Engineer: The target is a NUDIX domain-containing protein from Bacillaceae: MKLTKNNGREFLNFISISEEEIVDYLPLAGSFAVIKCEGKYLMCYNIWRKQWELPAGRREGDETPKECAIRELFEETGQIVSDLDFKGLLKFQKTISGEVGYNPVYFTEMVRLQPHT

The starting antibody Fv, numbered sequentially along each chain, is: VH: EVQLVESGGGVVQPGRSLRLSCAASGFTFSKYLMHWVRQAPGKGLEWVAVITGDGTLKYYADSVKGRFTISRDNSKSTLYLQMNNLRAEDTAVYYCAREGFEGTGGVVLLTPGFDYWGQGTLVTVSS VL: QSVLTQPPSVSAAPGQKVTISCSGSSSKVFLDFYSWYQQLPGTAPKLLIYDINKRASGIPDRFSGSKSGTSATLGITGLQTGDEADYYCGTFHIFSFREVFGGGTKLTVL

Modelled complex:
């Protein structure tokens, strides 16, 4: 038996859109912050799901999807950025309910990671 | 030197099971994502499965999902593939391959790319 | 089916240059982490290029990688008869950890 099932979600598609078009896609789930450094991708360990994941989390308060990605990146990895590039939406389907949702995906490439915490 | 050595291939009838092993040496096995990749005779490469270094996350190609199980024993530096309900289309050379996965303290850097491969082991599924 | 498209074969004379293309679907490829593998006859694949244009350890600089749009290219200069092999591109999907390989290109050195 598998240890995890993609957190009860299945990747369906990646949708390349402009950031202004996000409002056309509901419901929005948490934002991803994809960081590339020297050909490598930054991951963080989720102790509850017992798995390595991209930095991500749900919006808090009235923050934008970008502000959410920046905050989650810092909270999970200690990396501080002033901006991220919007890349599109990760479309997923919940495996039990069949409901579809969308994760905003943000990206940057860094020359060097800041010291890890 | 990094080495990966597959074993456990053979000839089996459809519907039977087979367990492949990949013995790793020359590196800290537990730090690396490990993959199985197969190649049917005269055909291209097909990715089969991946397991993370701590063994907590596993993914499978749709063609094998529900029939194959990837696992690892980090104390023995060994990767496994349990293949159940084998079909003729599972006939292939099976390779284990290493992908980079380094870090501590709750973060890690994933290094995409299979930088070392074993020699492969042949699985033949025929009546 | 493979979502990465490669020509089934290419050929060139010793000493010449050849390029091998790998075209991906635009809907899949915002994180264009292309890799290239060489498979000599009867052997396991060997990593040549990772992260689009970075050479793996021990790979001579006559092997190069590049990307334009959703298409990746392997370049080989100063062709040698020992370069005759099958060449595969691959992409890593960061959200599912899946790898996808192209169908492969047979290089013949004439």
């Amino acid at each position: 038996m598998k240890l995890t099932k993609n957190n009860g979600r299945e990747f369906l598609n990646f949708i390349s859109i402009s950031e202004e078009e996000i409002v056309d896609y509901l419901p929005l789930a948490g934002s991803f912050a994809v960081i590339k450094c020297e050909g490598k991708y930054l991951m963080c360990y989720n102790i509850w799901r017992k798995q390595w994941e991209l930095p991500a989390g749900r919006r808090e308060g009235d923050e934008t999807p970008k502000e959410c990605a920046i905050r989650e990146l810092f909270e999970e990895t200690g990396q501080i950025v002033s901006d991220l590039d919007f890349k599109g939406l990760l479309k997923f389907q919940k495996t039990i309910s069949g409901e579809v949702g969308y994760n905003p995906v943000y990206f940057t490439e860094m020359v060097r990671l800041q010291p890890h915490t | 030197e990094v080495q990966l050595v597959e074993s456990g291939g053979g000839v089996v009838q459809p519907g039977r099971s087979l367990r492949l092993s990949c013995a790793a040496s020359g590196f800290t096995f537990s730090k690396y994502l490990m993959h199985w990749v197969r190649q049917a005779p005269g055909k291209g490469l097909e990715w089969v499965a991946v397991i993370t270094g701590d063994g907590t996350l596993k993914y499978y190609a749709d063609s094998v999902k529900g029939r194959f199980t990837i696992s690892r024993d980090n104390s023995k530096s060994t990767l496994y593939l349990q293949m159940n309900n084998l079909r003729a289309e599972d006939t292939a050379v099976y390779y284990c391959a290493r992908e980079g996965f380094e870090g501590t303290g709750g973060v890690v850097l994933l290094t995409p790319g299979f930088d070392y491969w074993g020699q492969g082991t042949l699985v033949t599924v025929s009546s | 089916q493979s979502v990465l498209t490669q020509p089934p074969s290419v050929s060139a004379a010793p000493g010449q240059k050849v390029t091998i293309s790998c075209s991906g679907s635009s809907s899949k490829v915002f994180l264009d982490f292309y890799s290239w593998y060489q498979q000599l006859p009867g052997t396991a694949p060997k990593l040549l290029i990772y992260d689009i244009n970075k050479r793996a350890s021990g790979i001579p600089d006559r092997f190069s990688g590049s990307k334009s749009g959703t298409s990746a290219t392997l370049g080989i200069t100063g062709l040698q008869t020992g370069d005759e092999a099958d060449y595969y591109c691959g992409t890593f999907h960061i959200f599912s950890f899946r790898e996808v390989f192209g169908g492969g290109t047979k290089l013949t050195v004439l």

Analyst: Every structure here is a computed model, and every binding outcome is a prediction rather than a measurement.

Engineer: The first round changes heavy-chain leucine 110 to tyrosine, heavy-chain proline 112 to asparagine and light-chain isoleucine 94 to tryptophan. Is that bad news for binding?

Analyst: Yes, the prediction is very bad news. All three original residues rest against target Tyr41, and heavy-chain Leu110 also hydrogen-bonds to it, backbone to backbone. The variant cannot be placed reliably, so disruption around that tyrosine is only an inference. The starting antibody remains the working design.

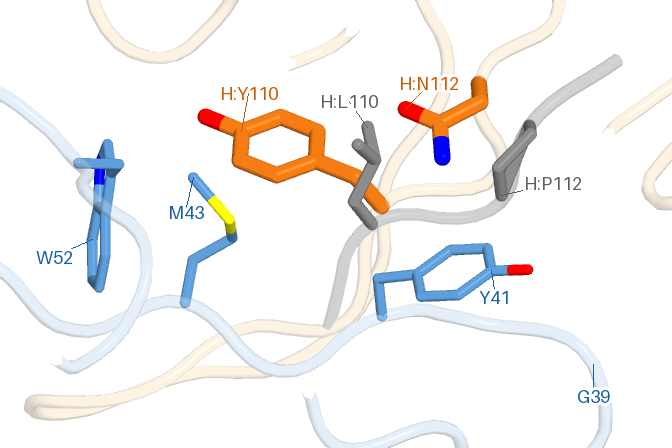
Heavy-chain leucine 110 to tyrosine and proline 112 to asparagine, with old side chains gray, new ones orange, and target Tyr41, Met43 and Trp52 blue. Dashes in these pictures mark polar contacts in a single prediction; the text follows the consensus of the predictions, so the two can differ.

Engineer: Is heavy-chain glycine 105 to serine and leucine 109 to isoleucine, with light-chain aspartate 51 to glycine, an improvement or a regression?

Analyst: A large predicted regression, with no dependable bound structure. Heavy-chain Gly105 has no regular partner, but heavy-chain Leu109 touches target Lys40, Leu42 and Leu113, and light-chain Asp51 forms a salt bridge with target Lys36. Glycine cannot supply that charge, which may contribute.

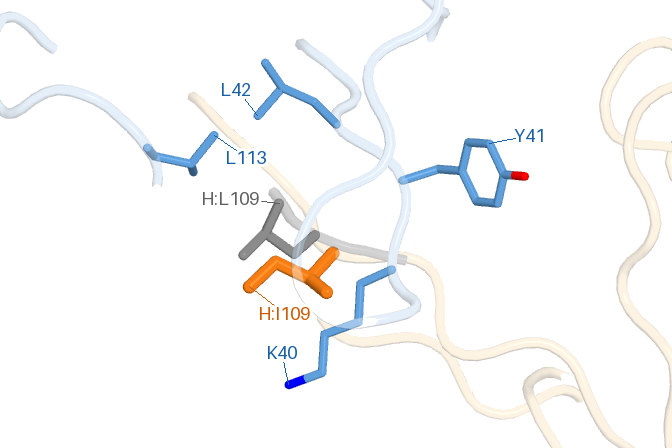
Heavy-chain leucine 109 to isoleucine, beside target Lys40, Leu42 and Leu113.

Engineer: With light-chain leucine 31 to phenylalanine and isoleucine 94 to leucine, would the complex be more or less stable?

Analyst: About equally stable, as modeled, so neither is kept. The ring retains target Val34 and Phe107 and adds Phe14, Lys87 and Val105, while light-chain Leu94 keeps target Tyr41 and Leu54. Heavy-chain Thr56 loses its hydrogen bond to target Lys50, perhaps offsetting the extra packing.

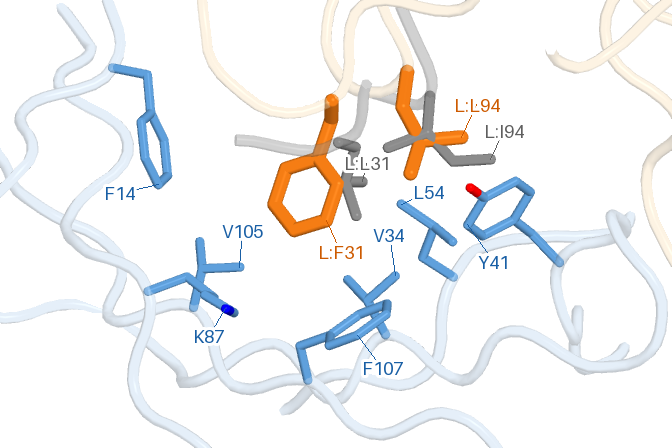
Light-chain leucine 31 to phenylalanine and isoleucine 94 to leucine, with target Val34, Tyr41, Leu54 and Phe107.

Engineer: Does the variant with heavy-chain glycine 105 to phenylalanine and leucine 109 to valine outperform the working design?

Analyst: No, it is predicted to underperform. The new ring finds no lasting partner, and the shorter valine touches target Lys40 and Tyr41 but gives up Leu42 and Leu113. Either that shift or the loss of glycine's flexibility could be responsible.

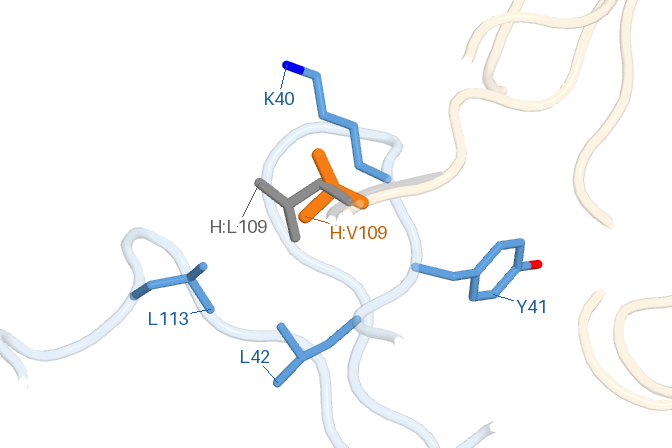
Heavy-chain leucine 109 to valine, with target Lys40, Tyr41, Leu42 and Leu113.

Engineer: Would you estimate that heavy-chain leucine 109 to alanine, with light-chain leucine 31 to phenylalanine, strengthens, weakens or preserves binding?

Analyst: Preserves it, by this prediction, and the working design stands. Alanine reaches only target Lys40, and the phenylalanine makes no consistent contact this time. Since so much packing appears dispensable, side-chain shortening alone is an unlikely explanation for the previous round.

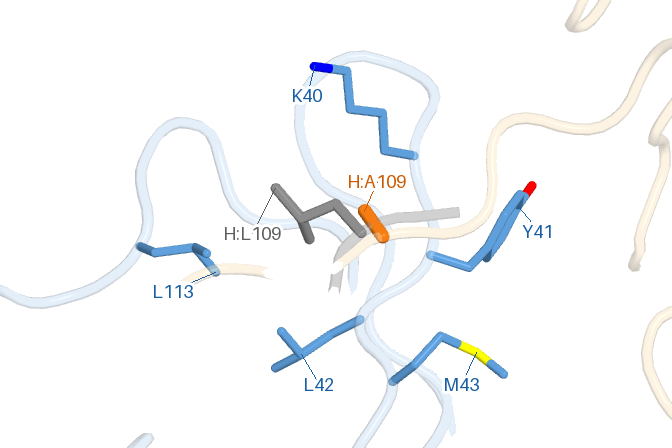
Heavy-chain leucine 109 to alanine, near target Lys40, Leu42 and Leu113.

Engineer: How would you classify heavy-chain lysine 58 to leucine with tyrosine 59 to alanine: enhancing, neutral or detrimental?

Analyst: Neutral for computed affinity, so neither is adopted. Leucine settles against target Leu3, which lysine only grazes, while alanine loses tyrosine's hydrogen bond and packing with target Asn6. The two may cancel.

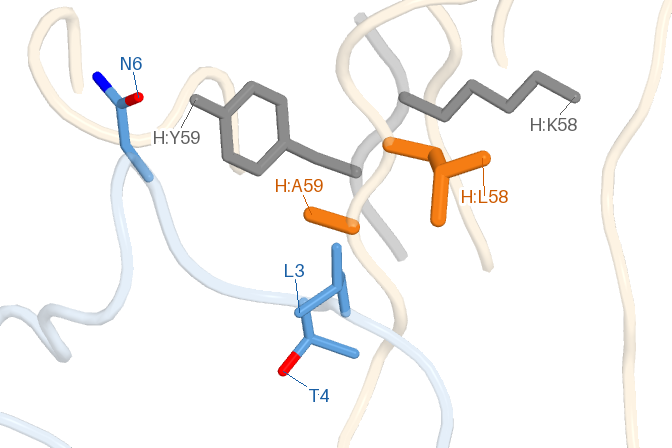
Heavy-chain lysine 58 to leucine and tyrosine 59 to alanine, by target Leu3 and Asn6.

Engineer: Are light-chain phenylalanine 30 to leucine and aspartate 51 to leucine bad news?

Analyst: Yes, predicted binding is far worse, with no trustworthy placement. The original ring lies against target Phe14, Lys87 and Val105, and the aspartate pairs with target Lys36. Both rounds removing that charge fare very poorly, suggesting it matters, though neither isolates it.

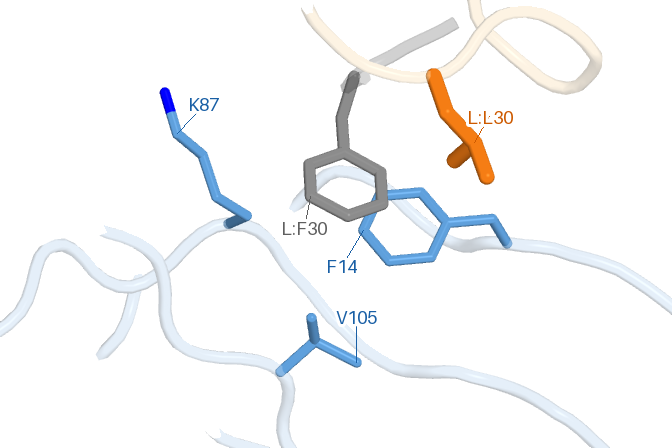
Light-chain phenylalanine 30 to leucine, overlaid on the earlier design's pose, with target Phe14, Lys87 and Val105.

Engineer: Is heavy-chain aspartate 54 to asparagine, with light-chain leucine 31 to phenylalanine and serine 96 to threonine, an improvement or a regression?

Analyst: A predicted improvement, and all three enter the working design. The aspartate only skims target Tyr45 and Trp52, whereas asparagine hydrogen-bonds to target Gln51 and the Arg49 backbone and rests against Lys50. Its amide can donate hydrogen bonds, which plausibly suits this stretch. Threonine adds a methyl group and a contact with target Phe11, while the phenylalanine merely brushes target Lys87 and Val105. No single mutation can take the credit.

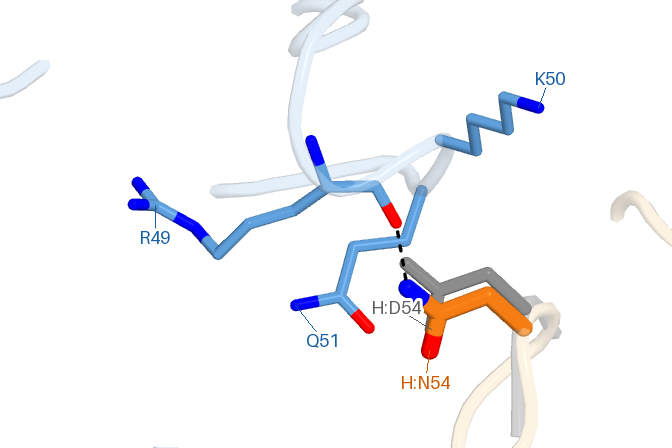
Heavy-chain aspartate 54 to asparagine, with the old binder overlaid on the new pose, beside target Arg49, Lys50 and Gln51.

Engineer: Would heavy-chain leucine 57 to lysine and light-chain isoleucine 94 to leucine make that complex more or less stable?

Analyst: About equally stable in the prediction, so both are left out. Lysine keeps target Asn6 but loses Asn7. The light-chain leucine retains target Tyr41 and Leu54 and adds Val34, again suggesting that either isomer fits.

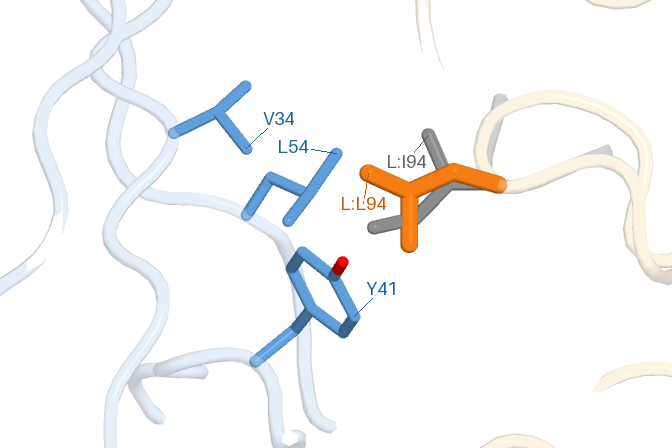
Light-chain isoleucine 94 to leucine, among target Val34, Tyr41 and Leu54.

Engineer: Does combining heavy-chain phenylalanine 101 to methionine and leucine 109 to isoleucine with light-chain phenylalanine 95 to threonine outperform the working design?

Analyst: No, it is predicted to underperform badly, and no convincing complex emerges. Light-chain Phe95 normally occupies a hydrophobic patch of target Phe32, Val34, Leu54, Leu90 and Val105, which small, polar threonine probably covers poorly. The heavy-chain mutations may also disturb packing at target Trp52 and Leu42.

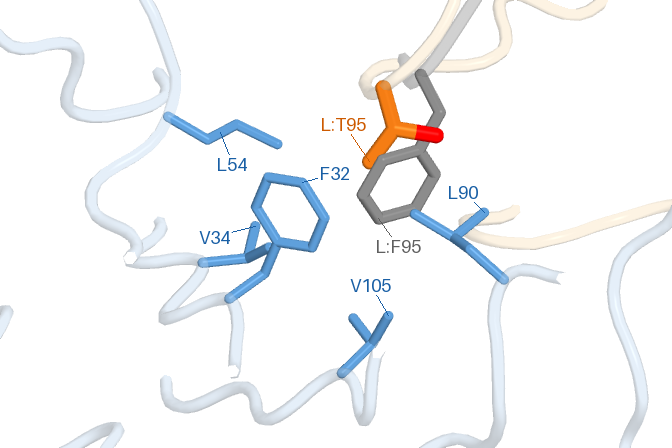
Light-chain phenylalanine 95 to threonine, with target Phe32, Val34, Leu54, Leu90 and Val105.

Engineer: Do heavy-chain phenylalanine 101 to leucine and light-chain lysine 28 to asparagine strengthen, weaken or preserve binding?

Analyst: They are expected to preserve it, and are not carried forward. Leucine scarcely reaches target Trp52, where the ring rests, and asparagine drops lysine's faint contacts with target Phe11 and Asn13. Neither original side chain seems essential.

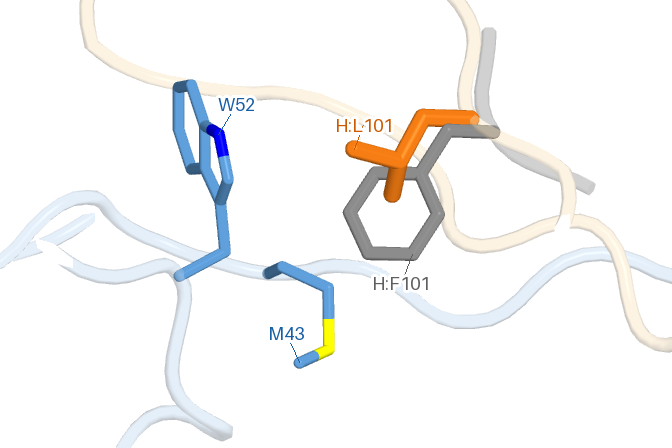
Heavy-chain phenylalanine 101 to leucine, near target Met43 and Trp52.

Engineer: Is heavy-chain phenylalanine 101 to glutamate, with light-chain phenylalanine 95 to isoleucine, enhancing, neutral or detrimental?

Analyst: Detrimental, as computed, so both are dropped. Glutamate loses target Trp52, while isoleucine keeps most of the hydrophobic patch but misses target Val34. Elsewhere, heavy-chain Thr52 loses its hydrogen bond to target Gln51. An unpaired charge or a less well filled patch could explain the decline.

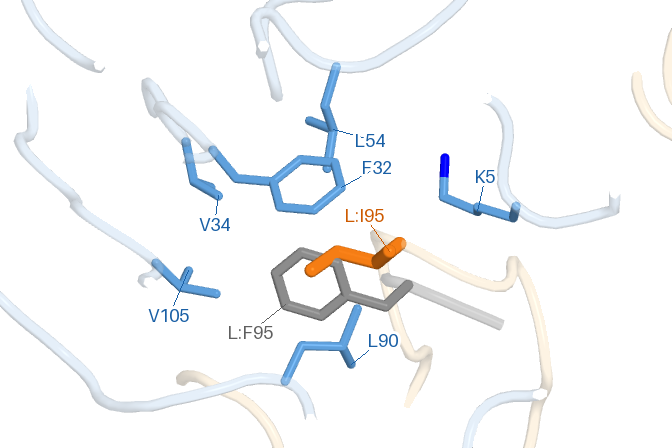
Light-chain phenylalanine 95 to isoleucine, with target Phe32, Val34, Leu54 and Leu90.

Engineer: Are heavy-chain glycine 53 to asparagine and leucine 57 to isoleucine bad news?

Analyst: No, they are good news for predicted binding, and both join the working design. Where glycine has no regular contact, asparagine hydrogen-bonds to the backbone of target Lys50 and Trp52 and leans on Gln51. Isoleucine keeps target Asn6 and Asn7. The added hydrogen bonds are a plausible cause, although the mutations come together.

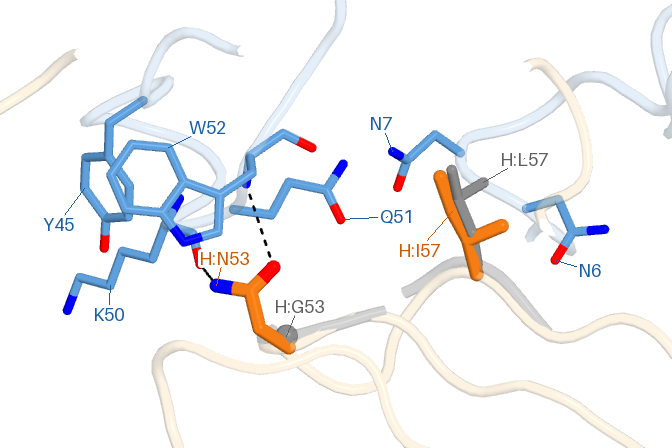
Heavy-chain glycine 53 to asparagine and leucine 57 to isoleucine, with target Asn6, Asn7, Lys50, Gln51 and Trp52.

Engineer: Is heavy-chain leucine 110 to phenylalanine, with light-chain lysine 54 to tyrosine, an improvement or a regression?

Analyst: A modeled improvement, and both are kept. Phenylalanine preserves the backbone hydrogen bond to target Tyr41 and the packing with Tyr41 and Met43, and extends to Trp52. Tyrosine lies against target Glu38 and Gly39, which lysine hardly reaches. Either broad ring may help by covering more surface. Heavy-chain Glu99 also gains a hydrogen bond to target Tyr41.

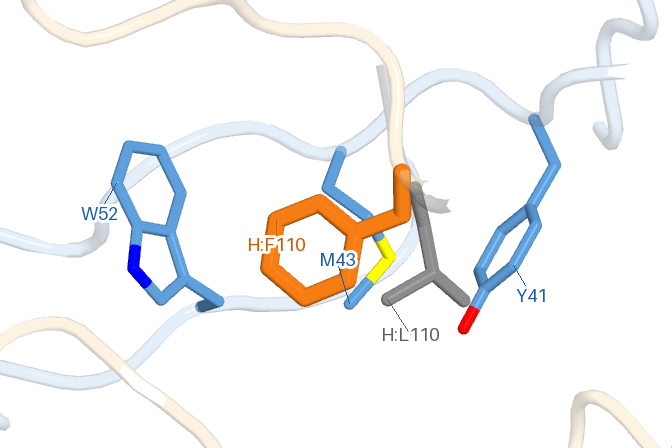
Heavy-chain leucine 110 to phenylalanine, beside target Tyr41, Met43 and Trp52.

Engineer: With heavy-chain threonine 56 to glycine and threonine 104 to arginine, would the complex be more or less stable?

Analyst: Less stable, by prediction, so the working design is unchanged. Heavy-chain Thr56 hydrogen-bonds to target Asn6, Asn7 and Gln51, which glycine only brushes. Arginine replaces an unengaged residue, forming a salt bridge with target Glu38 and touching Leu113. That apparently fails to compensate, especially as heavy-chain Asn53, Asn54 and Glu99 also lose hydrogen bonds.

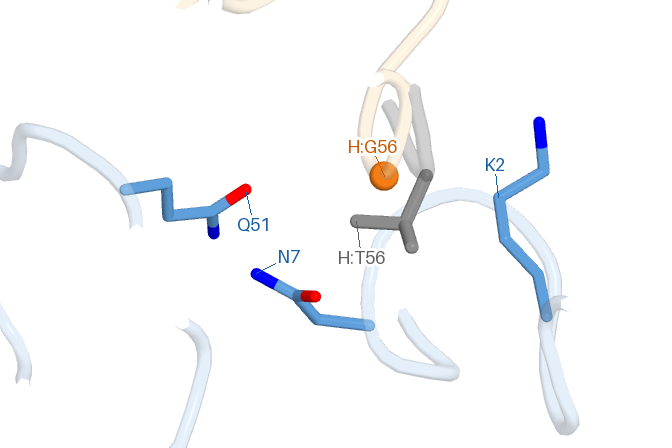
Heavy-chain threonine 56 to glycine, near target Lys2, Asn7 and Gln51.

Engineer: Does heavy-chain threonine 56 to glycine and threonine 104 to arginine, plus glycine 103 to phenylalanine, outperform the working design?

Analyst: No, it is predicted to underperform. The new glycine keeps the backbone bond to target Asn6 but loses Asn7 and Gln51, and arginine again pairs with target Glu38. The added ring reaches target Trp52 while heavy-chain Phe110 loses it, suggesting an exchange with little gain. Heavy-chain Gly106 also loses its backbone bond to target Tyr45.

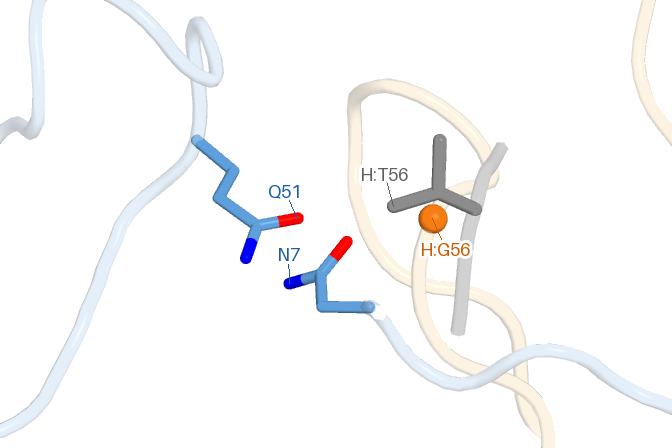
Heavy-chain threonine 56 to glycine, beside target Asn7 and Gln51.

Engineer: Which design comes out best overall?

Analyst: The one carrying heavy-chain Asn53, Asn54, Ile57 and Phe110 with light-chain Phe31, Tyr54 and Thr96. It is predicted to bind far better than the start: VH: EVQLVESGGGVVQPGRSLRLSCAASGFTFSKYLMHWVRQAPGKGLEWVAVITNNGTIKYYADSVKGRFTISRDNSKSTLYLQMNNLRAEDTAVYYCAREGFEGTGGVVLFTPGFDYWGQGTLVTVSS VL: QSVLTQPPSVSAAPGQKVTISCSGSSSKVFFDFYSWYQQLPGTAPKLLIYDINYRASGIPDRFSGSKSGTSATLGITGLQTGDEADYYCGTFHIFTFREVFGGGTKLTVL

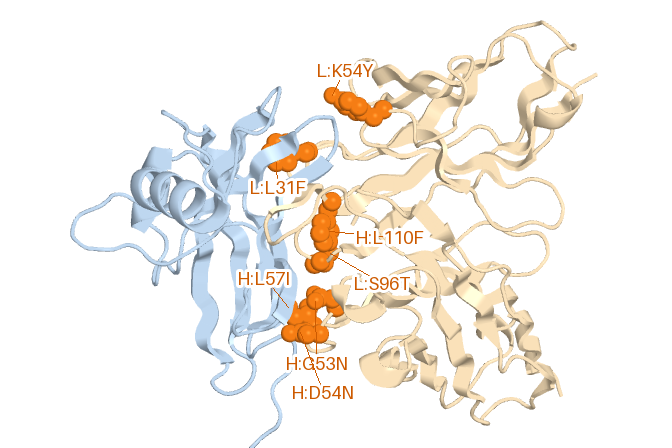
The whole final complex, with the target pale blue, the binder pale orange and side chains that differ from the start as orange spheres.

Engineer: What does this target want from a binder?

Analyst: The predictions favor a heavy-chain CDR3 loop whose Gly106, Val108 and Phe110 pair backbone to backbone with target Tyr45, Met43 and Tyr41, with the ring reaching target Trp52. In heavy-chain CDR2, they favor neutral hydrogen-bonding side chains: Asn53, Asn54 and Thr56, facing target Arg49 through Trp52 and Asn7.

On the light chain, they favor Phe95 in the hydrophobic patch, Asp51 opposite target Lys36, aromatic rings at 30 and 54, and isoleucine or leucine at 94. Heavy-chain Ala109 and Leu101 appear tolerated.

They disfavor combinations that remove light-chain Asp51, shrink light-chain Phe95, replace heavy-chain Gly105, swap heavy-chain Thr56 for glycine, or change several neighbors of target Tyr41 at once. Because every round combines mutations, each single-position preference remains an inference.